# Fitting a minibinder against the helix and strand edge of GPW/gp25

The binder in this study covered a surface of GPW/gp25, from Alphaproteobacteria, where a helix ran alongside an exposed β-strand. The helix offered side chains to pack against, and the strand offered backbone groups for hydrogen bonding.

Target sequence, possibly one domain of the full protein: MDRNDGQPLKGWPHVQQSIAVILMTPIGSRVMRRDFGSEVPLLIDRPMTSQVVLALYAAVADALARWEPRFRLVGVQMAQPTASGAITIRVRGEYQGDIVDTDVEMT

Starting sequence of the 67-residue minibinder: LSPDDEVLDVSVAQGRDPIILFPRLFNKKTGKEILYILVKEGDERRLRQVTMSEARRLKRAIKEAVQ

Predicted complex (target, then binder):
Amino acid sequence: MDRNDGQPLKGWPHVQQSIAVILMTPIGSRVMRRDFGSEVPLLIDRPMTSQVVLALYAAVADALARWEPRFRLVGVQMAQPTASGAITIRVRGEYQGDIVDTDVEMT
Amino acid sequence: LSPDDEVLDVSVAQGRDPIILFPRLFNKKTGKEILYILVKEGDERRLRQVTMSEARRLKRAIKEAVQ
Repeated sequence: MDRNDGQPLKGWPHVQQSIAVILMTPIGSRVMRRDFGSEVPLLIDRPMTSQVVLALYAAVADALARWEPRFRLVGVQMAQPTASGAITIRVRGEYQGDIVDTDVEMT
Repeated sequence: LSPDDEVLDVSVAQGRDPIILFPRLFNKKTGKEILYILVKEGDERRLRQVTMSEARRLKRAIKEAVQ
């Protein structure tokens, strides 16, 4: 086995990076694609009330459904903050028939 | 929603057109978990409390409608 032959899920690292970019990009921040991204960066600056948290999770679902069709979101939750204190969103979904998890640290 | 509710997690039944989520909350006053269905269509959000039995039935119906 060398370079690529032992990979269990082809393309998953690219999809992980895509998910992170989508969630971290404020809608309206790109000149050529103003609808790209999510509302998540705007929401995490607010006090984490239950209404804001629900809006956050709805924003995650909305953005990933629009911009990452290879990944089917099945669950979302707030993960334990890192040592930096940054908010981390745990994303669970289906990719190529497998359930996968990825954490997105919002900086 | 009440100030005493804390969102535990969300399961996603449908990610678009409309967005359908099942948030699970914990009420700090009663010490009980509360399950909701959240439906988002465009800018409108509708939230309704559901039982576990109703949520299971709704998730099944949503899955069948997508096929």

Every structure and binding outcome described here was predicted by computer, not measured.

At the start, the binder's first strand paired with target V74 and V76, while its other strands faced the target helix around L54, A58 and D62. In each round, a script mutated the binder, and the variant was compared with the best design so far.

## Round 1

D9S+A13Q was predicted to bind more weakly than the starting design. Binder D9, on the first strand, had only grazed target V76 and Q77, and A13, in the following loop, had no stable contact. The variant could not be placed on the target with confidence, and those sparse original contacts did not explain why.

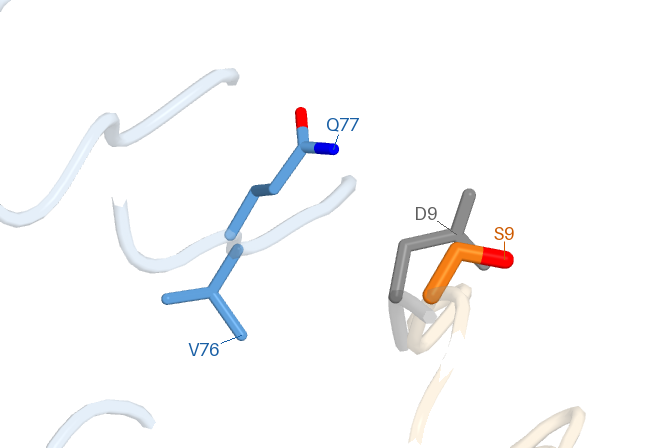
D9S near target V76 and Q77, with the old side chain in gray, the new one in orange and target residues in blue. Each close-up shows one of several predicted models, with close polar atoms joined by dashes; a bond that most other predictions lack is treated as absent in the text.

## Round 2

L21A+L47F brought a large predicted loss. Binder L21, on the second strand, had rested against target A58, and L47, on the fourth, against target L54. No reliable binding position remained. Shrinking one leucine while enlarging the other may have spoiled the fit along the helix.

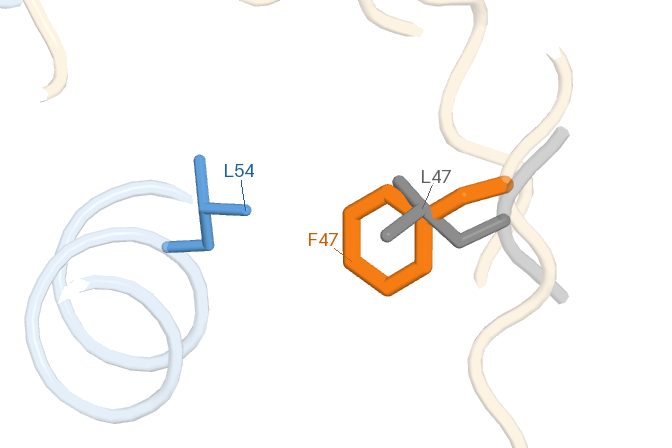
L47F beside target L54.

## Round 3

S2N+V12M was computed to be strongly unfavorable. Binder S2 had only brushed target S50, but V12 had packed against target L73 and V74 and shared a backbone hydrogen bond with V74. The variant's placement was uncertain. V12M was the likelier cause, since methionine is longer than valine and lacks the β-branching that favors a strand.

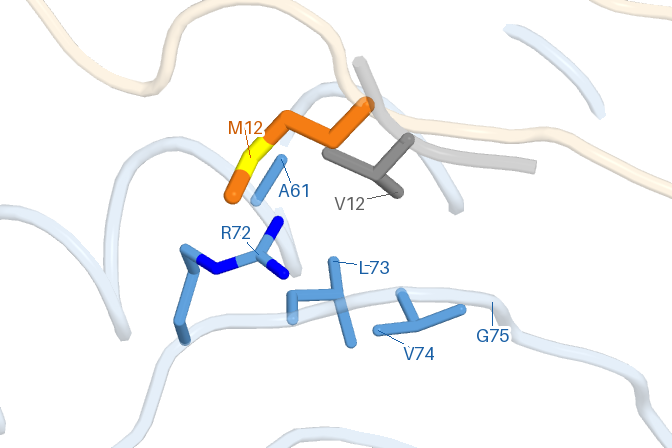
V12M among target A61, R72, L73, V74 and G75.

## Round 4

D5E+P23E was predicted to bind much more weakly. Binder D5 had made only glancing contact with target S50, whereas P23, on the second strand, had lain against target L54. No convincing complex emerged. Burying a charged glutamate against leucine would be costly, which made P23E the more plausible culprit.

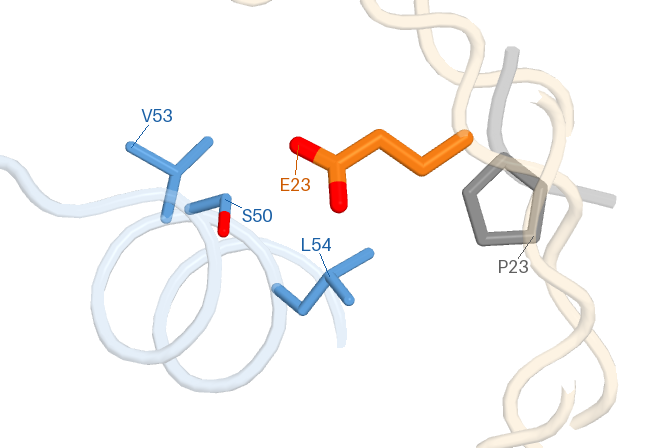
P23E near target S50, V53 and L54.

## Round 5

L1V+L21A was a predicted loss. Binder L1 had packed against target S50, Q51 and L54, which the shorter valine scarcely reached, and alanine at 21 gave up the contact with target A58. Binder K40 now met A58, but V10 lost its packing on target V76 and L47 on target L54. Trimming both leucines apparently loosened the interface beyond the mutated sites.

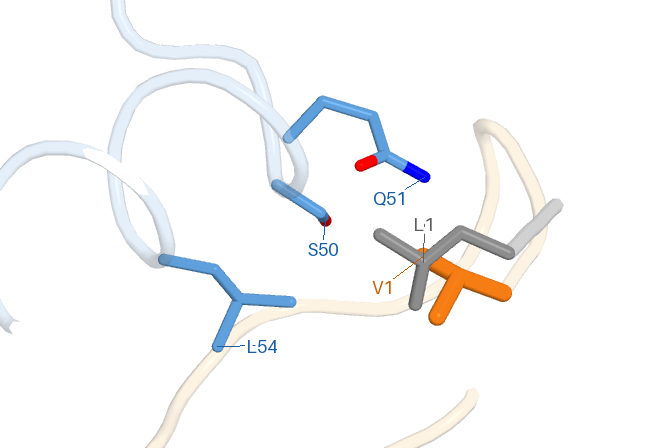
L1V next to target S50, Q51 and L54.

## Round 6

D5G+L47M was predicted to be very harmful. Binder D5's light touch on target S50 and L47's packing on target L54 gave way to an uncertain binding position. Glycine loosens a backbone, and methionine is more flexible than leucine, so either mutation could have weakened the fit.

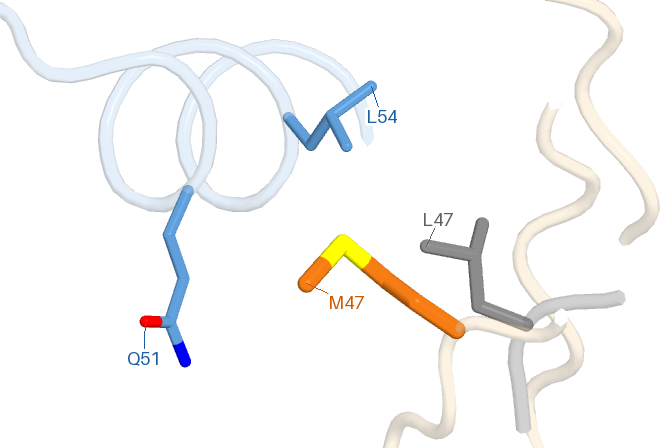
L47M near target Q51 and L54.

## Round 7

D5L+Y36F was predicted to bind more tightly and became the best design so far. Where binder D5 had grazed target S50, L5 formed a hydrogen bond to it involving the backbone. Position 36, on the third strand, had no lasting target contact with either side chain.

Farther away, binder G15 gained a backbone hydrogen bond with target D62. Binder R16 formed a salt bridge to D62, though it also approached the like-charged target R66, and binder L1 let go of target L54. The binder seemed to have settled differently, with neither mutation clearly responsible.

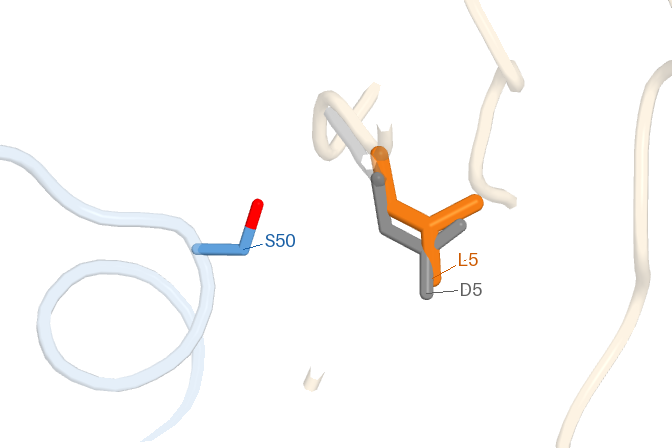
D5L beside target S50.

## Round 8

S11R+Q14E produced a large predicted loss. On the first strand, binder R11 skimmed target V74 and G75 just as serine had, and loop position 14 stayed clear of the target. The backbone hydrogen bond between binder G15 and target D62 disappeared. A bulky, charged arginine may have disturbed the paired strand, but the contacts said little about so large a drop.

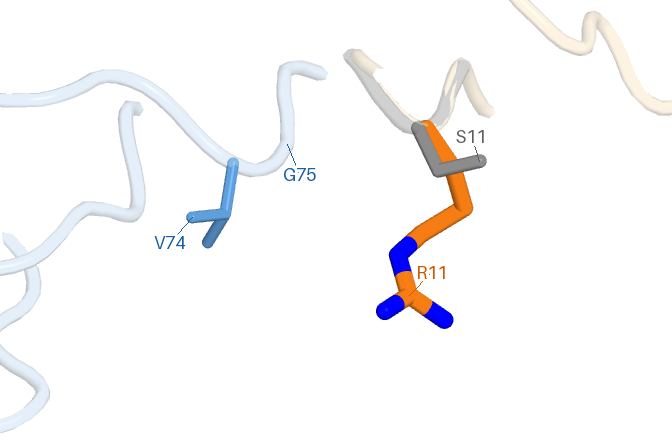
S11R alongside target V74 and G75.

## Round 9

V7I+R16P was computed to be highly unfavorable. Binder V7 had nestled among target S50, V53, L54 and Y57, while R16 had packed against target A65 and R66 and formed a salt bridge with D62. The variant had no dependable placement. Isoleucine may have crowded a snug site, or proline may have distorted the loop while removing its charge.

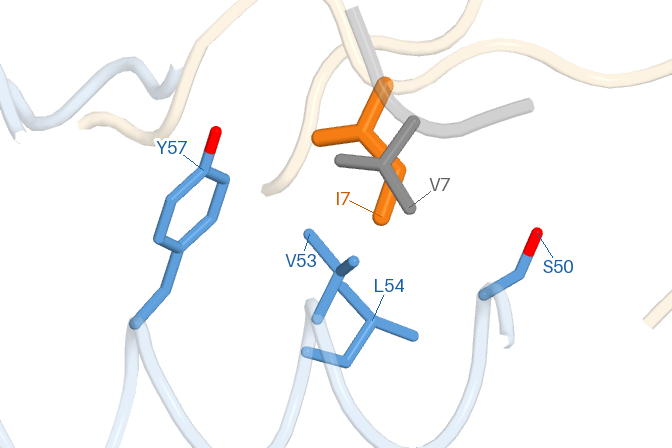
V7I among target S50, V53, L54 and Y57.

## Round 10

V10A+Q14E gave a predicted gain, and both mutations were carried forward. Binder V10 had packed against target Y57 and V76. Alanine lost the packing on V76 but kept the Y57 contact and the backbone hydrogen bond to V76. Position 14 again had no persistent contact.

A smaller side chain might have let the strands settle together more comfortably. Q14E had also appeared in round 8's predicted loss, which cast suspicion on S11R there but did not establish which mutation helped here.

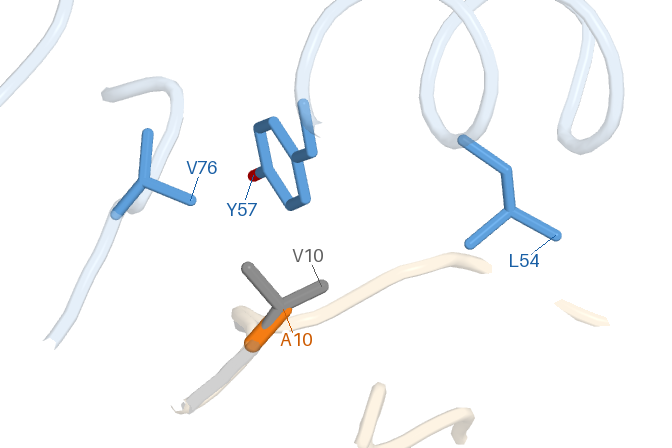
V10A near target L54, Y57 and V76.

## Round 11

L8S+V12M was predicted to bind far more weakly. Binder L8 had only skirted target Y57 and Q77, while V12 had secured the strand at target L73 and V74. As in round 3, a variant carrying M12 could not be placed reliably. The repeat with a different partner mutation suggested that methionine fitted poorly here.

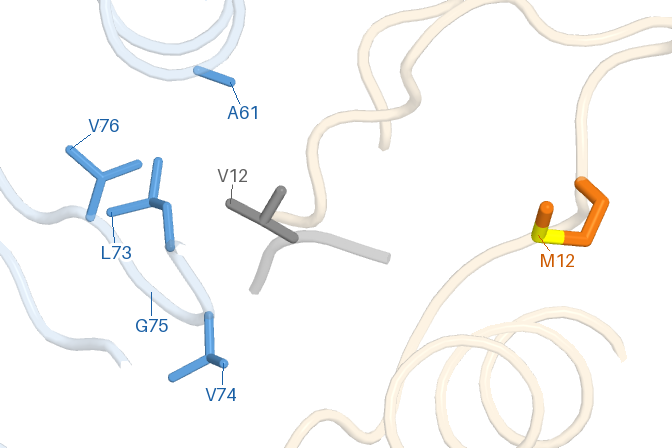
V12M laid onto the earlier design's pose, among target A61, L73, V74, G75 and V76.

## Round 12

L8E+D9L was a large predicted loss. Binder L8 had lightly touched target Y57 and Q77, and D9 by now packed against Q77. The variant's position on the target was unresolved. Reversing the order of a hydrophobic and an acidic residue might have upset the pairing strand, since neighboring side chains point to opposite faces of a sheet.

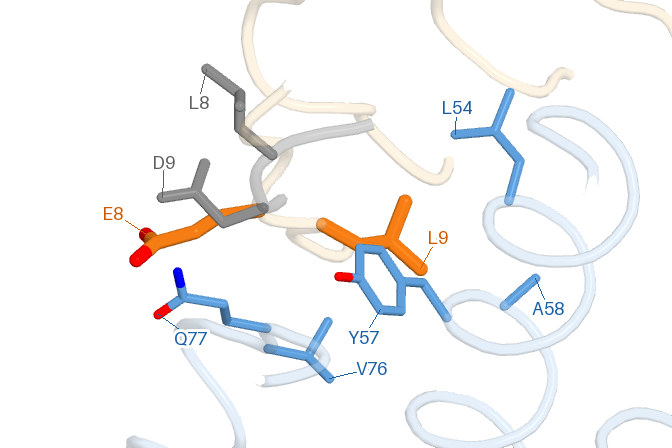
L8E+D9L laid onto the earlier design's pose, near target L54, Y57, A58, V76 and Q77.

## Round 13

L8A+L47F was predicted to be harmful. Binder A8 replaced leucine's faint contacts with a hydrogen bond to target Y57 involving the backbone, and F47 packed against target L54 as leucine had. The contacts therefore offered no clear explanation. Phenylalanine could evidently be accommodated in the model, although this was the third losing variant to replace L47.

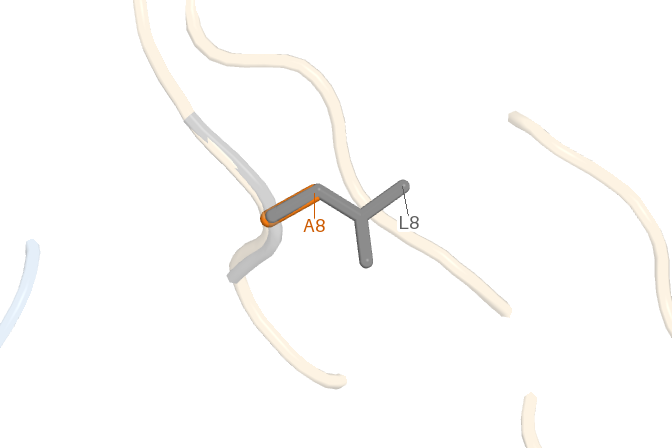
L8A, with no target residue close enough to be drawn.

## Round 14

D9S+G15A was predicted to be harmless but offered no gain, so it was not kept. Binder S9 preserved aspartate's packing on target Q77. In the loop, A15 traded glycine's backbone hydrogen bond with target D62 for packing on target A61. That bond thus looked replaceable, and the tolerance of serine hinted that A13Q had been the problem in round 1.

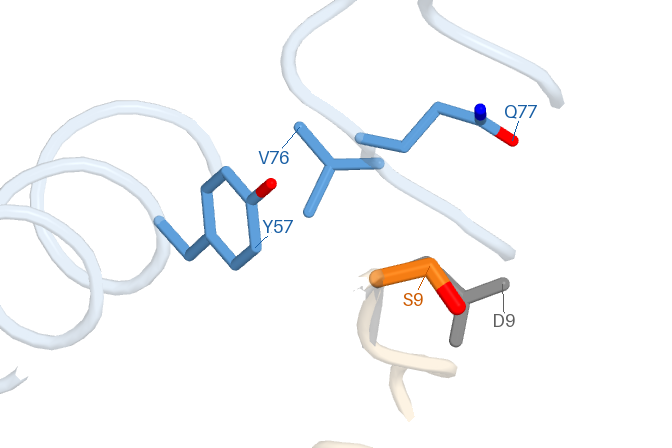
D9S near target Y57, V76 and Q77.

## Round 15

F26R+V66N was computed to be favorable and became the best design so far. Neither binder position 26, on the second strand, nor 66, in the binder's helix, held a stable target contact before or after. Replacing hydrophobic side chains with polar ones may have influenced the binder's own fold, but the contacts did not reveal the cause.

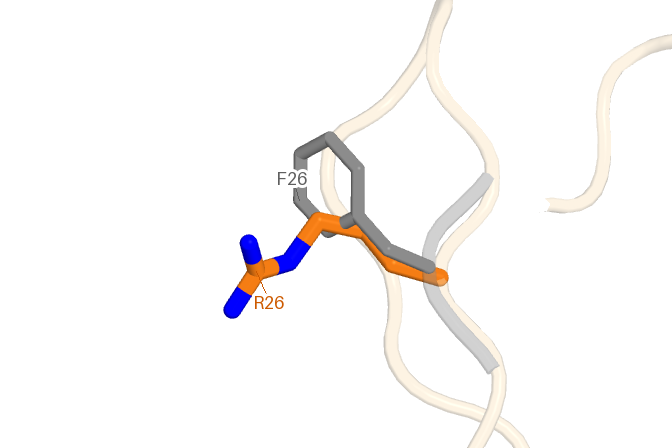
F26R, with no target residue near enough to be shown.

## Round 16

L8I+E14Q left predicted binding essentially unchanged and was not carried forward. Binder I8 brushed target Y57 and Q77 much as leucine had. In the best design so far, binder E14 now packed against target R72 and formed a salt bridge with it, and glutamine lost both interactions.

Meanwhile, binder R45 gained a hydrogen bond to target Q51, and L1 slipped off target S50. Either the salt bridge contributed little, or other changes made up for it.

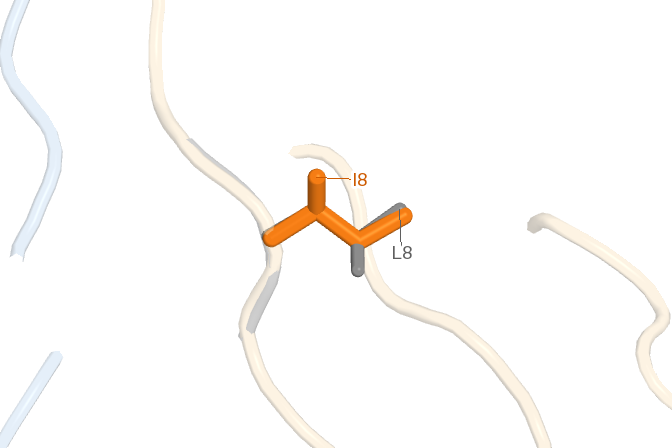
L8I, with no target residue within drawing range.

## Round 17

D9E+V12R was predicted to be severely harmful. Binder D9 had rested on target Q77 and V12 on target L73 and V74, but the variant found no credible placement. Glutamate was a modest change, whereas arginine brought length and charge to a hydrophobic site. Together with both V12M variants, this pointed to a need for compactness at 12.

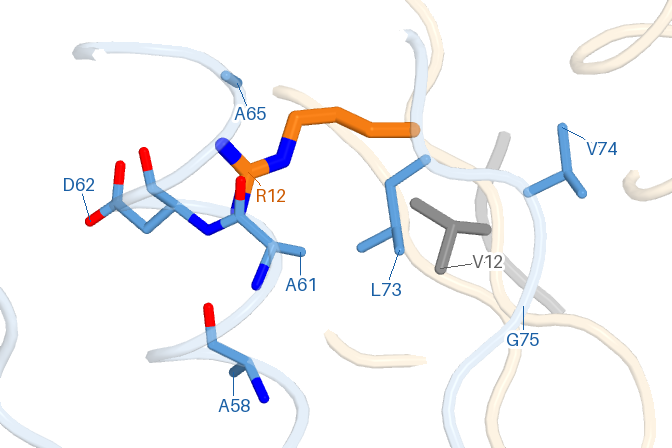
V12R laid onto the earlier design's pose, among target A58, A61, D62, A65, L73, V74 and G75.

## Round 18

D9A+L21K led to a steep predicted loss. Binder D9 had contacted target Q77, and L21 by this stage packed against both target Y57 and A58. No trustworthy complex was obtained. Since position 9 had tolerated serine, the likelier problem was lysine's charge against a largely nonpolar stretch of helix.

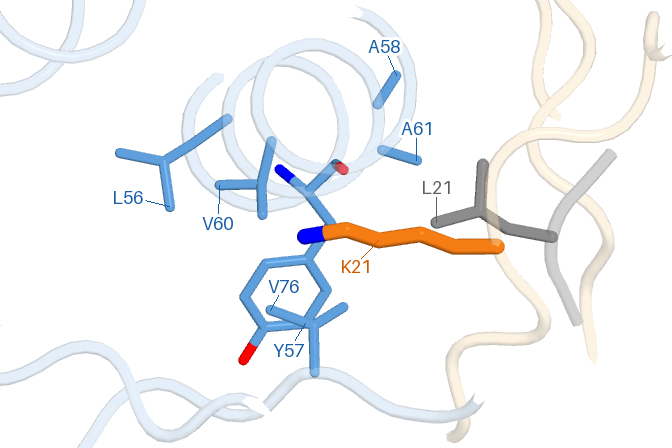
L21K laid onto the earlier design's pose, near target L56, Y57, A58, V60, A61 and V76.

## Round 19

E6R+L38Y was predicted to bind much more weakly. Binder R6 grazed target S50, as glutamate had, and also target Q80. On the third strand, L38 had packed against target L54, but tyrosine only brushed L54 and A58, and binder R45 lost its packing on target A55. The larger ring may have fitted poorly against the helix, though the charge reversal at 6 could also have mattered.

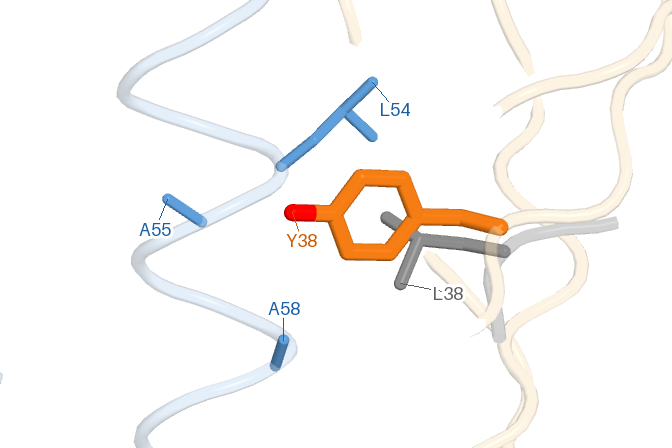
L38Y near target L54, A55 and A58.

## What this target wants from a binder

The best design overall came from round 15 and combined D5L+Y36F, V10A+Q14E and F26R+V66N. It was predicted to bind far more tightly than the starting design, with a confidently modelled interface.

Final sequence: LSPDLEVLDASVAEGRDPIILFPRLRNKKTGKEILFILVKEGDERRLRQVTMSEARRLKRAIKEANQ

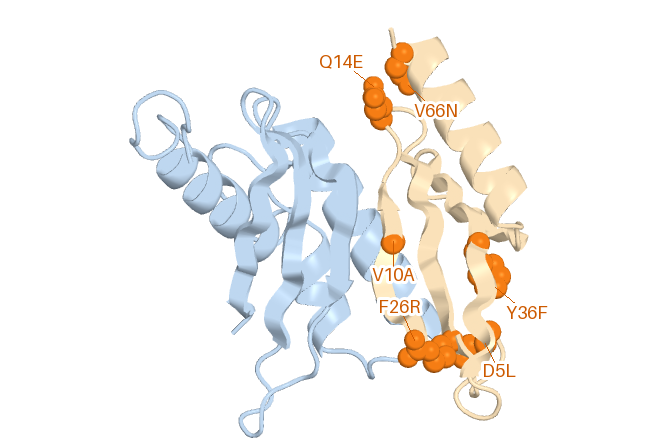
The whole final complex, with the target in pale blue, the binder in pale orange and side chains that differ from the start as orange spheres.

The predictions favored a first strand that paired with the target's strand edge through compact side chains. Binder A10 and V12 made backbone hydrogen bonds to target V76 and V74, with A10 packing on target Y57 and V12 on target L73 and V74. Binder V7 sat among target S50, V53, L54 and Y57, and L5 hydrogen-bonded to S50.

Against the helix, the models favored nonpolar, mostly aliphatic side chains. Binder P23, L38 and L47 gathered around target L54, L21 covered target Y57 and A58, and I19 met target A61 and D62. Opposite charges paired binder K40 with target D62 and binder E14 with target R72, although the latter appeared dispensable.

The predictions argued against long side chains at binder position 12, charges at 21 or 23, shortening L21, and aromatic rings at 38 or 47. Serine at 9 and isoleucine at 8 appeared tolerable. Because the mutations always came in pairs, these preferences remained inferences, best supported where several variants agreed, as at positions 12, 21 and 47.